Q: The target is a winged helix-turn-helix domain-containing protein from Hyphomicrobiales.

Target sequence: MSHDLIFVTEGQLAKRLGLTLDMLKTALPAATQAGFPDPDPLFANRRYWPACSAWLDRRYGLSGSADGPYPPDEQEPWKPKAG

Starting minibinder: DEVITPAEARRDRILRTLIEIMIEYVMASPESAERYEKKLVKFVIMAAEESPRMLRYARRLLPRLRRILTEEQMRELERGLRRVRREHERRARQ

Predicted complex (target, then binder):
């Protein structure tokens, strides 16, 4: 079981996301411009991991694990039964 | 082959999210496109290296990416994805 650090370095962040450091560094400028959490100088330029995780969850609109091919809000009135 | 672990599924979603963010920035303005275009190409190739599923996703993006990338960058992307496809195929034979 890996340690559950609350503040993570970029290397630790990359590992948690399943990315190489090079991949993370490639994406971070765009992600940061889009509001991805910045490093905190008070915590050795580490990032607050729960905020990073929540930002990703909000960004891709995870409406549920393995959600179906269509969102519930946009279903038609004749919606299939069994529902 | 369609069976992936929850960790792999989560990583795929993260990769797709980051790609979509970079696409948005490339589309936002010519200045932003110039800044992020190469990063987007590099990232898509690296994402495709991570799994055959991500390669398939990257290939489905090609019509969209052709509209926003320069020909030079599009050529680099297609070359990279061909290399990645060969690597995945070689691994599958092993």
């Amino acid at each position: 079981m890996s340690h559950d650090l609350i503040f993570v370095t970029e290397g630790q962040l990359a590992k948690r996301l399943g990315l190489t450091l090079d991949m993370l560094k490639t994406a971070l400028p765009a992600a940061t411009q889009a509001g991805f959490p910045d490093p905190d100088p008070l915590f050795a330029n580490r990032r607050y991991w729960p905020a990073c995780s929540a930002w990703l969850d909000r960004r891709y609109g995870l409406s549920g694990s393995a959600d179906g091919p269509y969102p519930p809000d946009e279903q038609e009135p004749w919606k299939p039964k069994a529902g | 082959d369609e069976v992936i672990t929850p960790a792999e599924a989560r990583r795929d979603r993260i990769l797709r999210t980051l790609i979509e963010i970079m696409i948005e920035y490339v589309m936002a303005s010519p200045e932003s496109a110039e800044r992020y275009e190469k990063k987007l190409v590099k990232f898509v190739i690296m994402a495709a290296e991570e799994s055959p599923r991500m390669l398939r996703y990257a290939r489905r993006l090609l019509p969209r990416l052709r509209r926003i990338l320069t020909e030079e960058q599009m050529r680099e992307l297609e070359r990279g994805l061909r290399r990645v496809r060969r690597e995945h195929e070689r691994r599958a034979r092993q």

A: Every structure and binding outcome here is a prediction, with no measured affinity behind it.

Q: In binder helix 2, F43 rests against target M23, T26 and A27. What does F43W do?

A: The mutant scores far below the starting design, which remains the baseline. No reliable bound arrangement emerges, so the reason is an inference: a site that fits a phenyl ring may lack room for the larger indole.

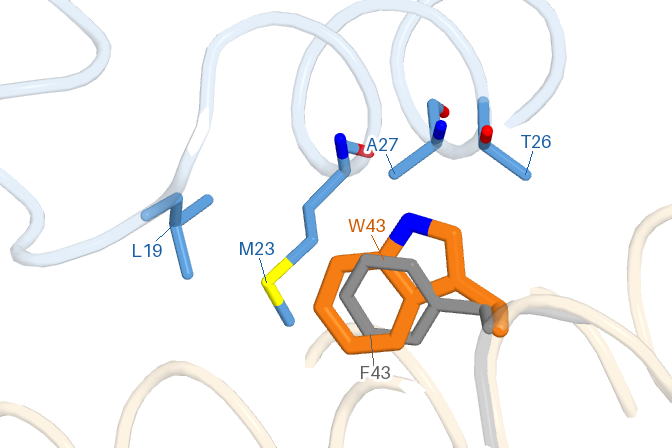
Binder substitution F43W, with the old side chain gray, the new one orange, and target L19, M23, T26 and A27 blue. Each close-up shows one of several predicted models, with close polar atoms joined by dashes; only those that persist from model to model count as bonds in the text.

Q: On the same helix, K39 lies against target T26 and P29. How does K39Q fare?

A: It scores about level with the baseline and is not kept. Glutamine only grazes target T26, and binder M46 loses its contact with that residue, suggesting that these contacts contribute little.

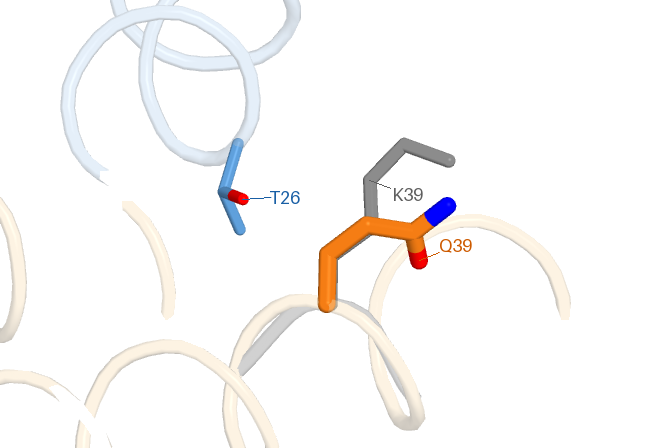
Binder K39Q beside target T26.

Q: M22, in binder helix 1, touches target A27. What about M22Y?

A: Predicted binding is far worse, and the binder cannot be placed with confidence. A rigid aromatic ring probably cannot fit where flexible methionine meets the target helix.

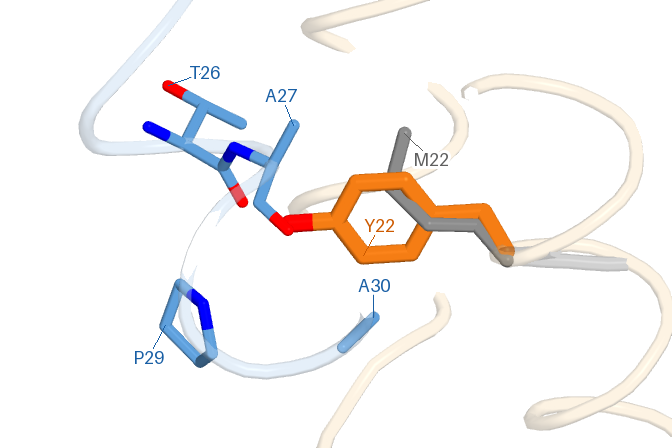
Binder M22Y with target T26, A27, P29 and A30.

Q: E71, in binder helix 4, has no lasting contact with the target. What happens with E71P?

A: This mutant scores above the baseline and replaces it. Proline makes no lasting contact either, so the interface does not explain the gain. An effect on the binder's own backbone is possible.

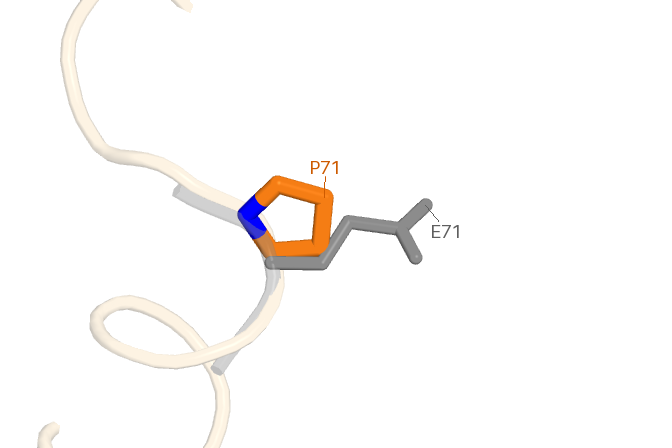
Binder E71P, with no target residue close enough to show.

Q: Binder E37, in helix 2, also lacks a steady partner on the target. And E37R?

A: It is predicted to bind worse. Arginine finds no partner, while binder Y25 loses its hydrogen bonds to the backbone of target Q33 and A34, along with its packing against A34. The cost may therefore be indirect.

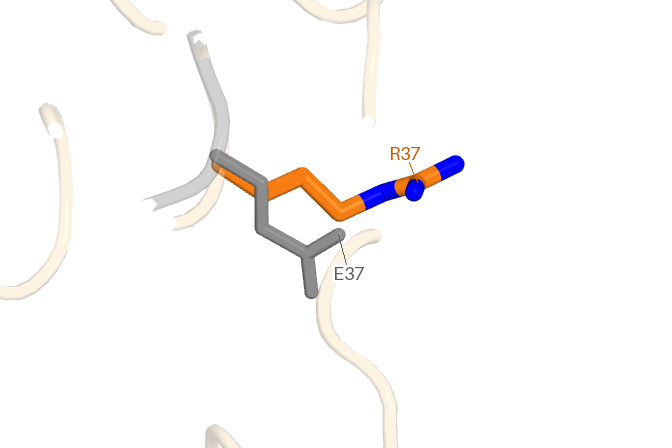
Binder E37R, with no target residue in range.

Q: Back at binder F43, which covers target M23, T26 and A27, how does F43R compare?

A: It scores far below the baseline and yields no dependable complex. Arginine likely brings a charge into a largely nonpolar patch while giving up the packing of the ring.

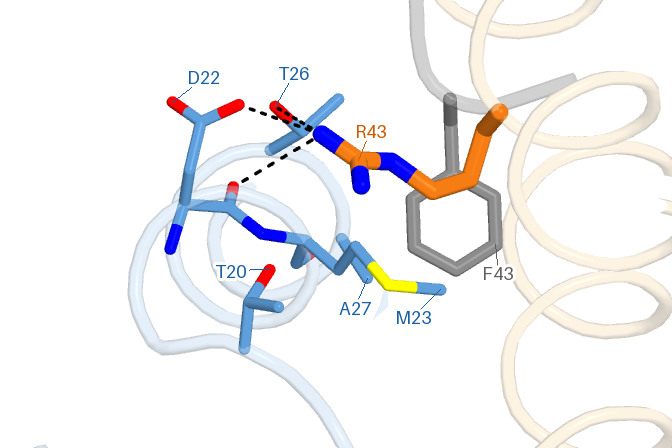
Binder F43R with target T20, D22, M23, T26 and A27.

Q: E50, in binder helix 2, leans on target M23. What comes of E50Y?

A: The mutant is predicted to bind worse. Tyrosine keeps the M23 contact and adds hydrogen bonds to the backbone of target G18 and T20, while binder K39 loses its packing against target P29. The new bonds may not repay the cost of accommodating the ring.

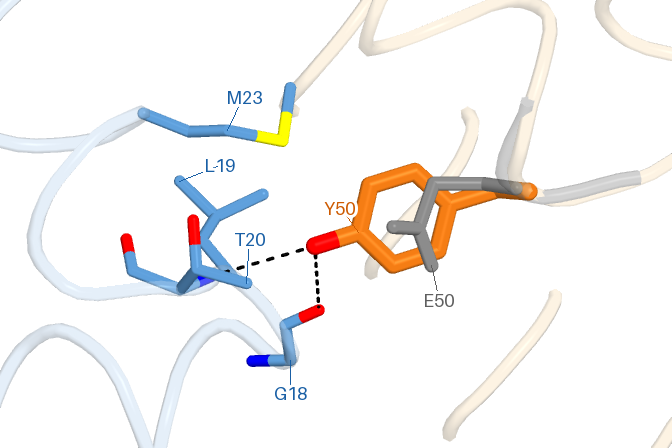
Binder E50Y near target G18, L19, T20 and M23.

Q: T17, in binder helix 1, sits against target R59. What does T17I do?

A: It scores above the baseline and is carried forward with E71P. Isoleucine reaches both R59 and Y60 of the target, although binder K39 loosens from target P29. A larger nonpolar side chain plausibly suits the tyrosine ring and the hydrocarbon stretch of the arginine.

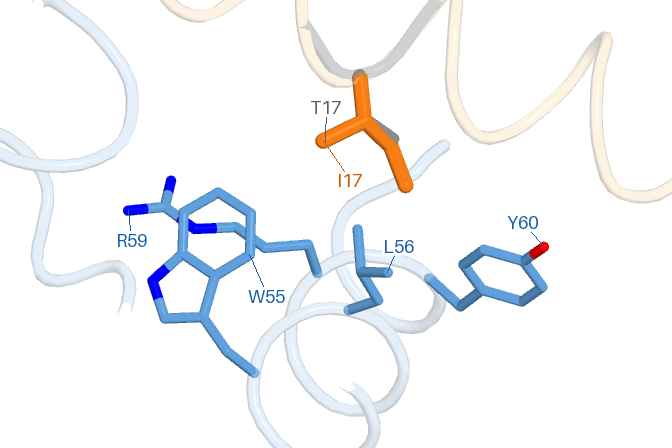
Binder T17I with target W55, L56, R59 and Y60.

Q: Binder K39 now only brushes target T26 and P29. How about K39M?

A: That scores below the baseline. Methionine settles against both residues, and target T26 gains a contact with binder K42 while losing one with binder M46. The contacts give no clear cause, but closer packing here does not guarantee a benefit.

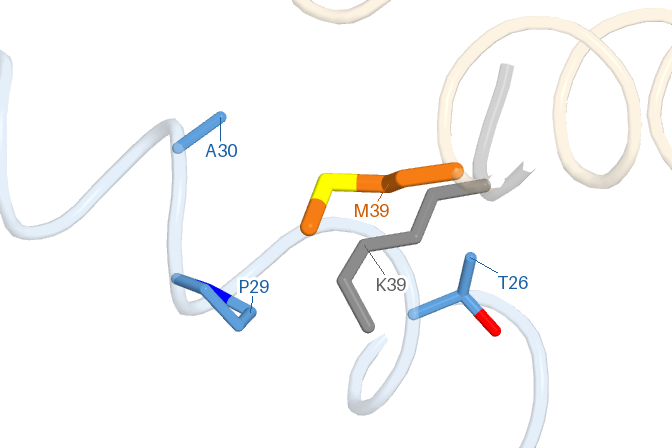
Binder K39M beside target T26, P29 and A30.

Q: In binder helix 1, M22 touches target A27, while Y25 lies over target A30, Q33 and A34 and hydrogen-bonds to the backbone of the latter two. What if M22W and Y25V come together?

A: The pair is predicted to bind far worse, with no trustworthy placement on the target. Crowding at position 22 would agree with M22Y, but neither substitution can be blamed alone.

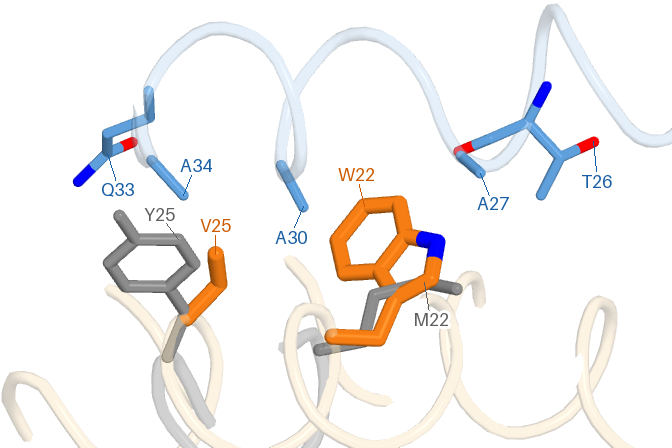
Binder M22W and Y25V with target T26, A27, A30, Q33 and A34.

Q: R35, in binder helix 2, just grazes target Q33. What is the result of R35T?

A: Predicted binding is about unchanged, so the baseline stays. Threonine has no steady target contact. Binder Y25 loses its backbone hydrogen bonds and its packing against target A34, while binder M22 gains contacts with target T26 and A30, which may compensate.

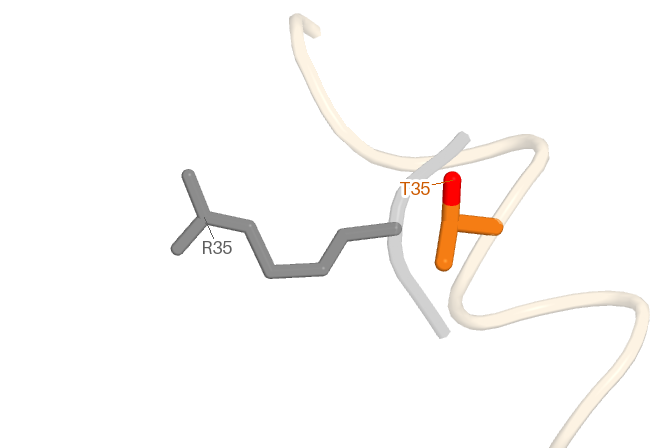
Binder R35T, with no target residue near enough to draw.

Q: Binder I17 contacts target R59 and Y60. Y36, in binder helix 2, covers target P29, A30 and Q33 and hydrogen-bonds to Q33. What about I17W with Y36K?

A: Together they score about the same as the baseline and are not kept. Tryptophan adds target L56 to its contacts, while lysine holds on to nothing. The binder shifts, gaining contacts through its M22 and Y25 and losing some through I14 and I21. Gains and losses may cancel, though the separate effects are unknown.

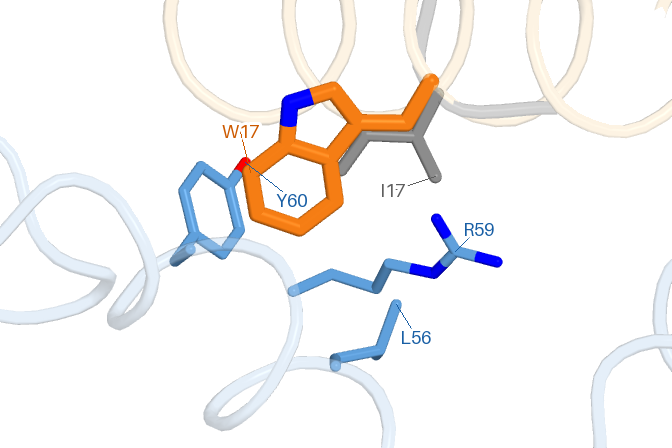
Binder I17W with target L56, R59 and Y60.

Q: I21, in binder helix 1, nestles among target A30, A34, W55 and R59. How does I21T fare?

A: It is predicted to bind better and becomes the baseline. Threonine stays against A30 and W55 and hydrogen-bonds to R59. As the binder shifts, its L18 reaches target W55 and its E24 forms a salt bridge with target R59, while its L15 and Y25 give up some contacts. The smaller, polar side chain seems to allow a better match to the arginine's charged end.

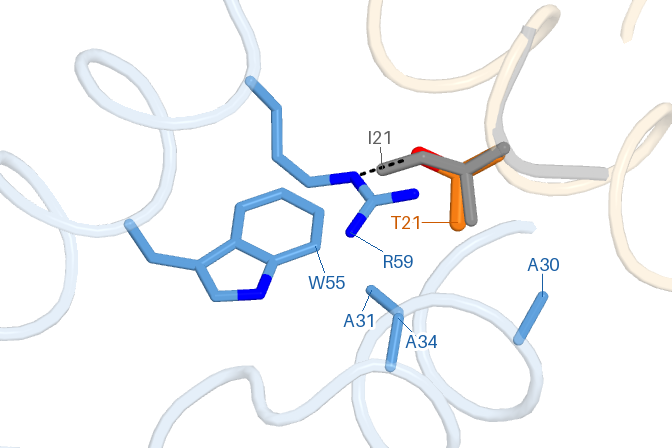
Binder I21T among target A30, A31, A34, W55 and R59.

Q: Binder D1, in the terminal loop, has no steady target contact. Binder Y25 still touches target Q33 and A34, with a hydrogen bond to the Q33 backbone. What do D1S and Y25A do together?

A: The mutant scores above the baseline, and both are kept. Serine makes no steady contact, and alanine only skims target A30 and Q33. Binder M22 gains target A30 and binder S32 hydrogen-bonds to target Q33, while binder I14 and T21 lose target L56 and A30, respectively. Removing the ring may let its neighbours settle, but the credit cannot be assigned to either substitution.

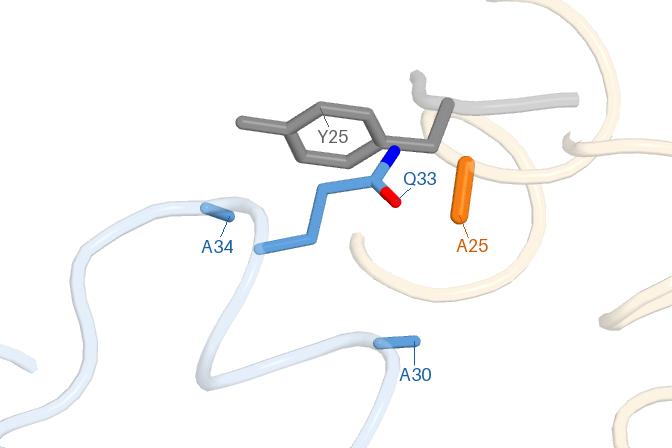
Binder Y25A beside target A30, Q33 and A34.

Q: M27, in binder helix 1, has no regular partner on the target. What happens with M27W?

A: It scores on a par with the baseline, which stands. A hydrogen bond involving backbone forms with target W78, apparently adding little.

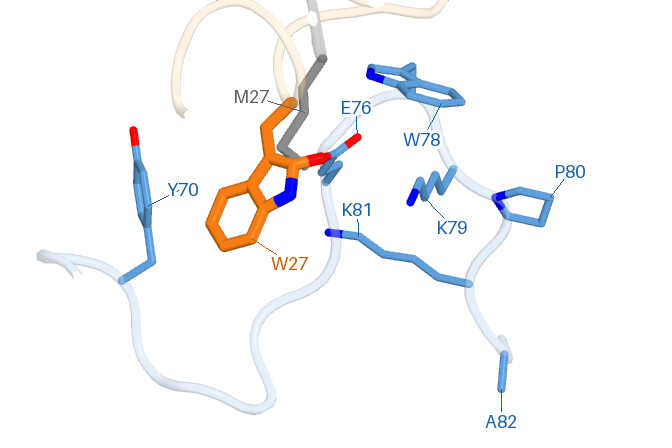
Binder M27W with nearby target residues, including Y70, E76 and W78.

Q: On that helix, binder I14 meets target L17. And I14T?

A: The mutant is predicted to bind about equally well and is not adopted. Threonine keeps the L17 contact, perhaps because it branches at the same carbon as isoleucine.

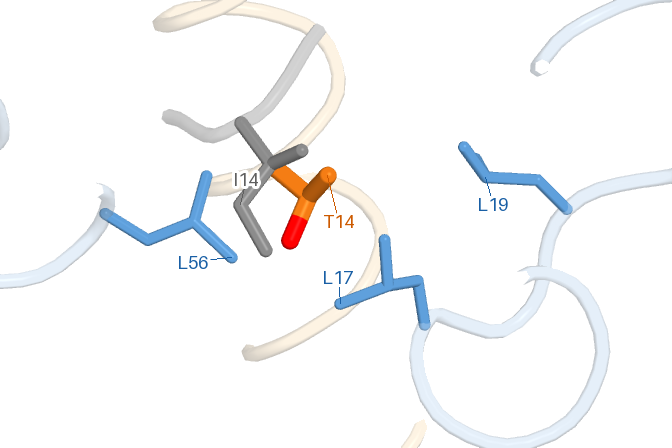
Binder I14T with target L17, L19 and L56.

Q: Returning to binder M27, with no steady contact of its own, what does M27R give?

A: It scores roughly level, leaving the baseline in place. Arginine lies against target P77. With tryptophan also neutral, contacts with this stretch near the target's end seem to matter little.

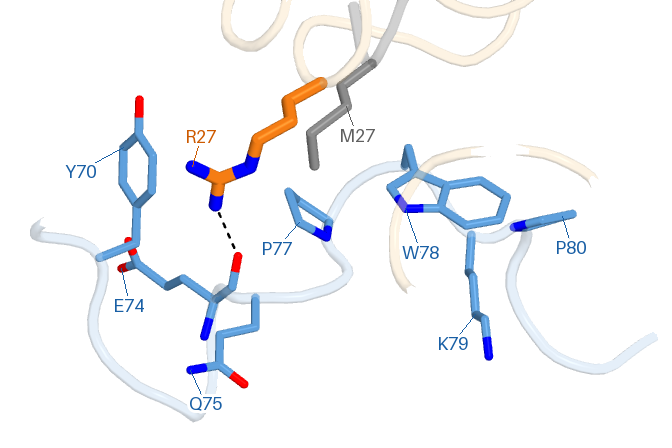
Binder M27R with nearby target residues, including Y70, P77 and W78.

Q: Binder E50 still rests on target M23. How does reversing its charge with E50K compare?

A: Predicted binding hardly moves, and glutamate stays. Lysine keeps the M23 contact, suggesting that charge is secondary here. Binder I14 regains target L56 and binder R60 forms a salt bridge with target D67, while binder S32 loses its hydrogen bond to target Q33.

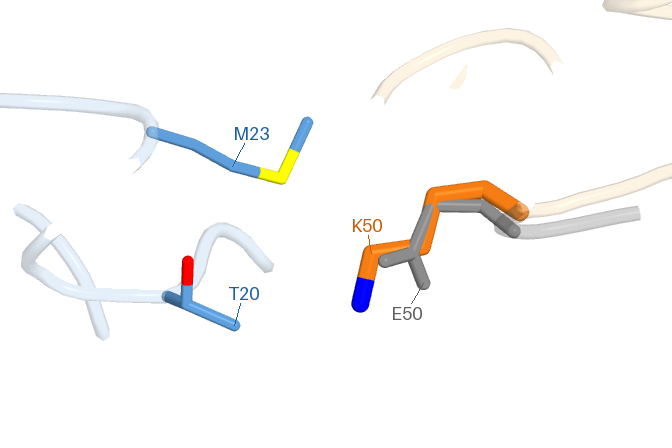
Binder E50K beside target T20 and M23.

Q: In binder helix 3, R64 touches target D67, and R67 has no steady contact. What about R64L with R67S?

A: The pair scores about even with the baseline and is not kept. Neither new residue engages the target, so the contact with target loop residue D67 appears dispensable.

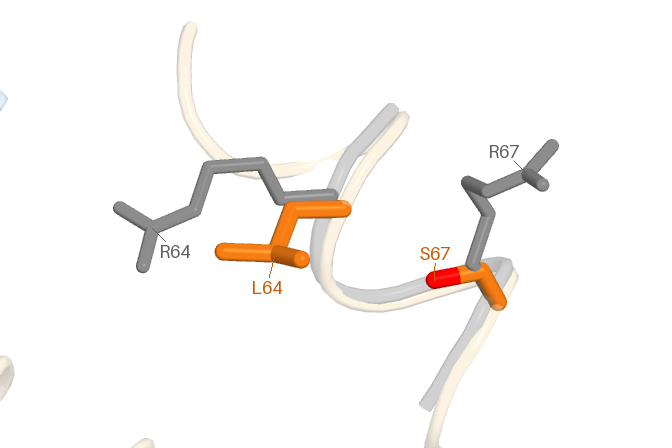
Binder R64L and R67S, with no target residue close enough to show.

Q: Which design comes out best overall?

A: The one carrying D1S, T17I, I21T, Y25A and E71P. It is predicted to bind far better than the start, with a confidently modelled interface.

Its sequence: SEVITPAEARRDRILRILIETMIEAVMASPESAERYEKKLVKFVIMAAEESPRMLRYARRLLPRLRRILTPEQMRELERGLRRVRREHERRARQ

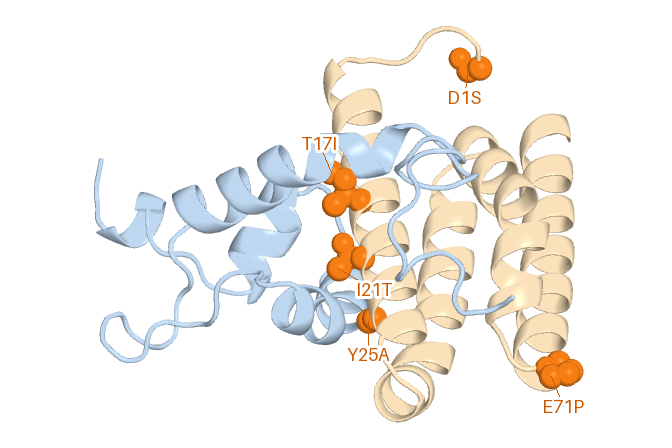
The whole final complex, with the target pale blue, the binder pale orange and the side chains that differ from the start as orange spheres.

Q: What does this target want from a binder?

A: The predictions favor well-fitted nonpolar side chains against the target helix bearing M23, T26, A27 and A30. That means phenylalanine at binder position 43 and methionine at 22. Nearby, binder L18 and M46 add packing and binder K42 pairs with target D22, though no substitution tests these.

Around target W55, R59 and Y60, the predictions favor a mixed surface on the binder: nonpolar isoleucine at 17 and small, hydrogen-bonding threonine at 21, with E24 meeting the arginine's charge. Near target Q33, binder S32 and Y36 supply hydrogen bonds, and alanine serves at 25, at least alongside D1S. Proline at binder 71 is favored for reasons the contacts do not reveal.

Above all, the predictions argue against tryptophan or arginine at binder 43 and bulky aromatics at 22, and less strongly against arginine at 37, methionine at 39 and tyrosine at 50. Extra contacts at positions 27, 39 and 50 bring no predicted gain in binding.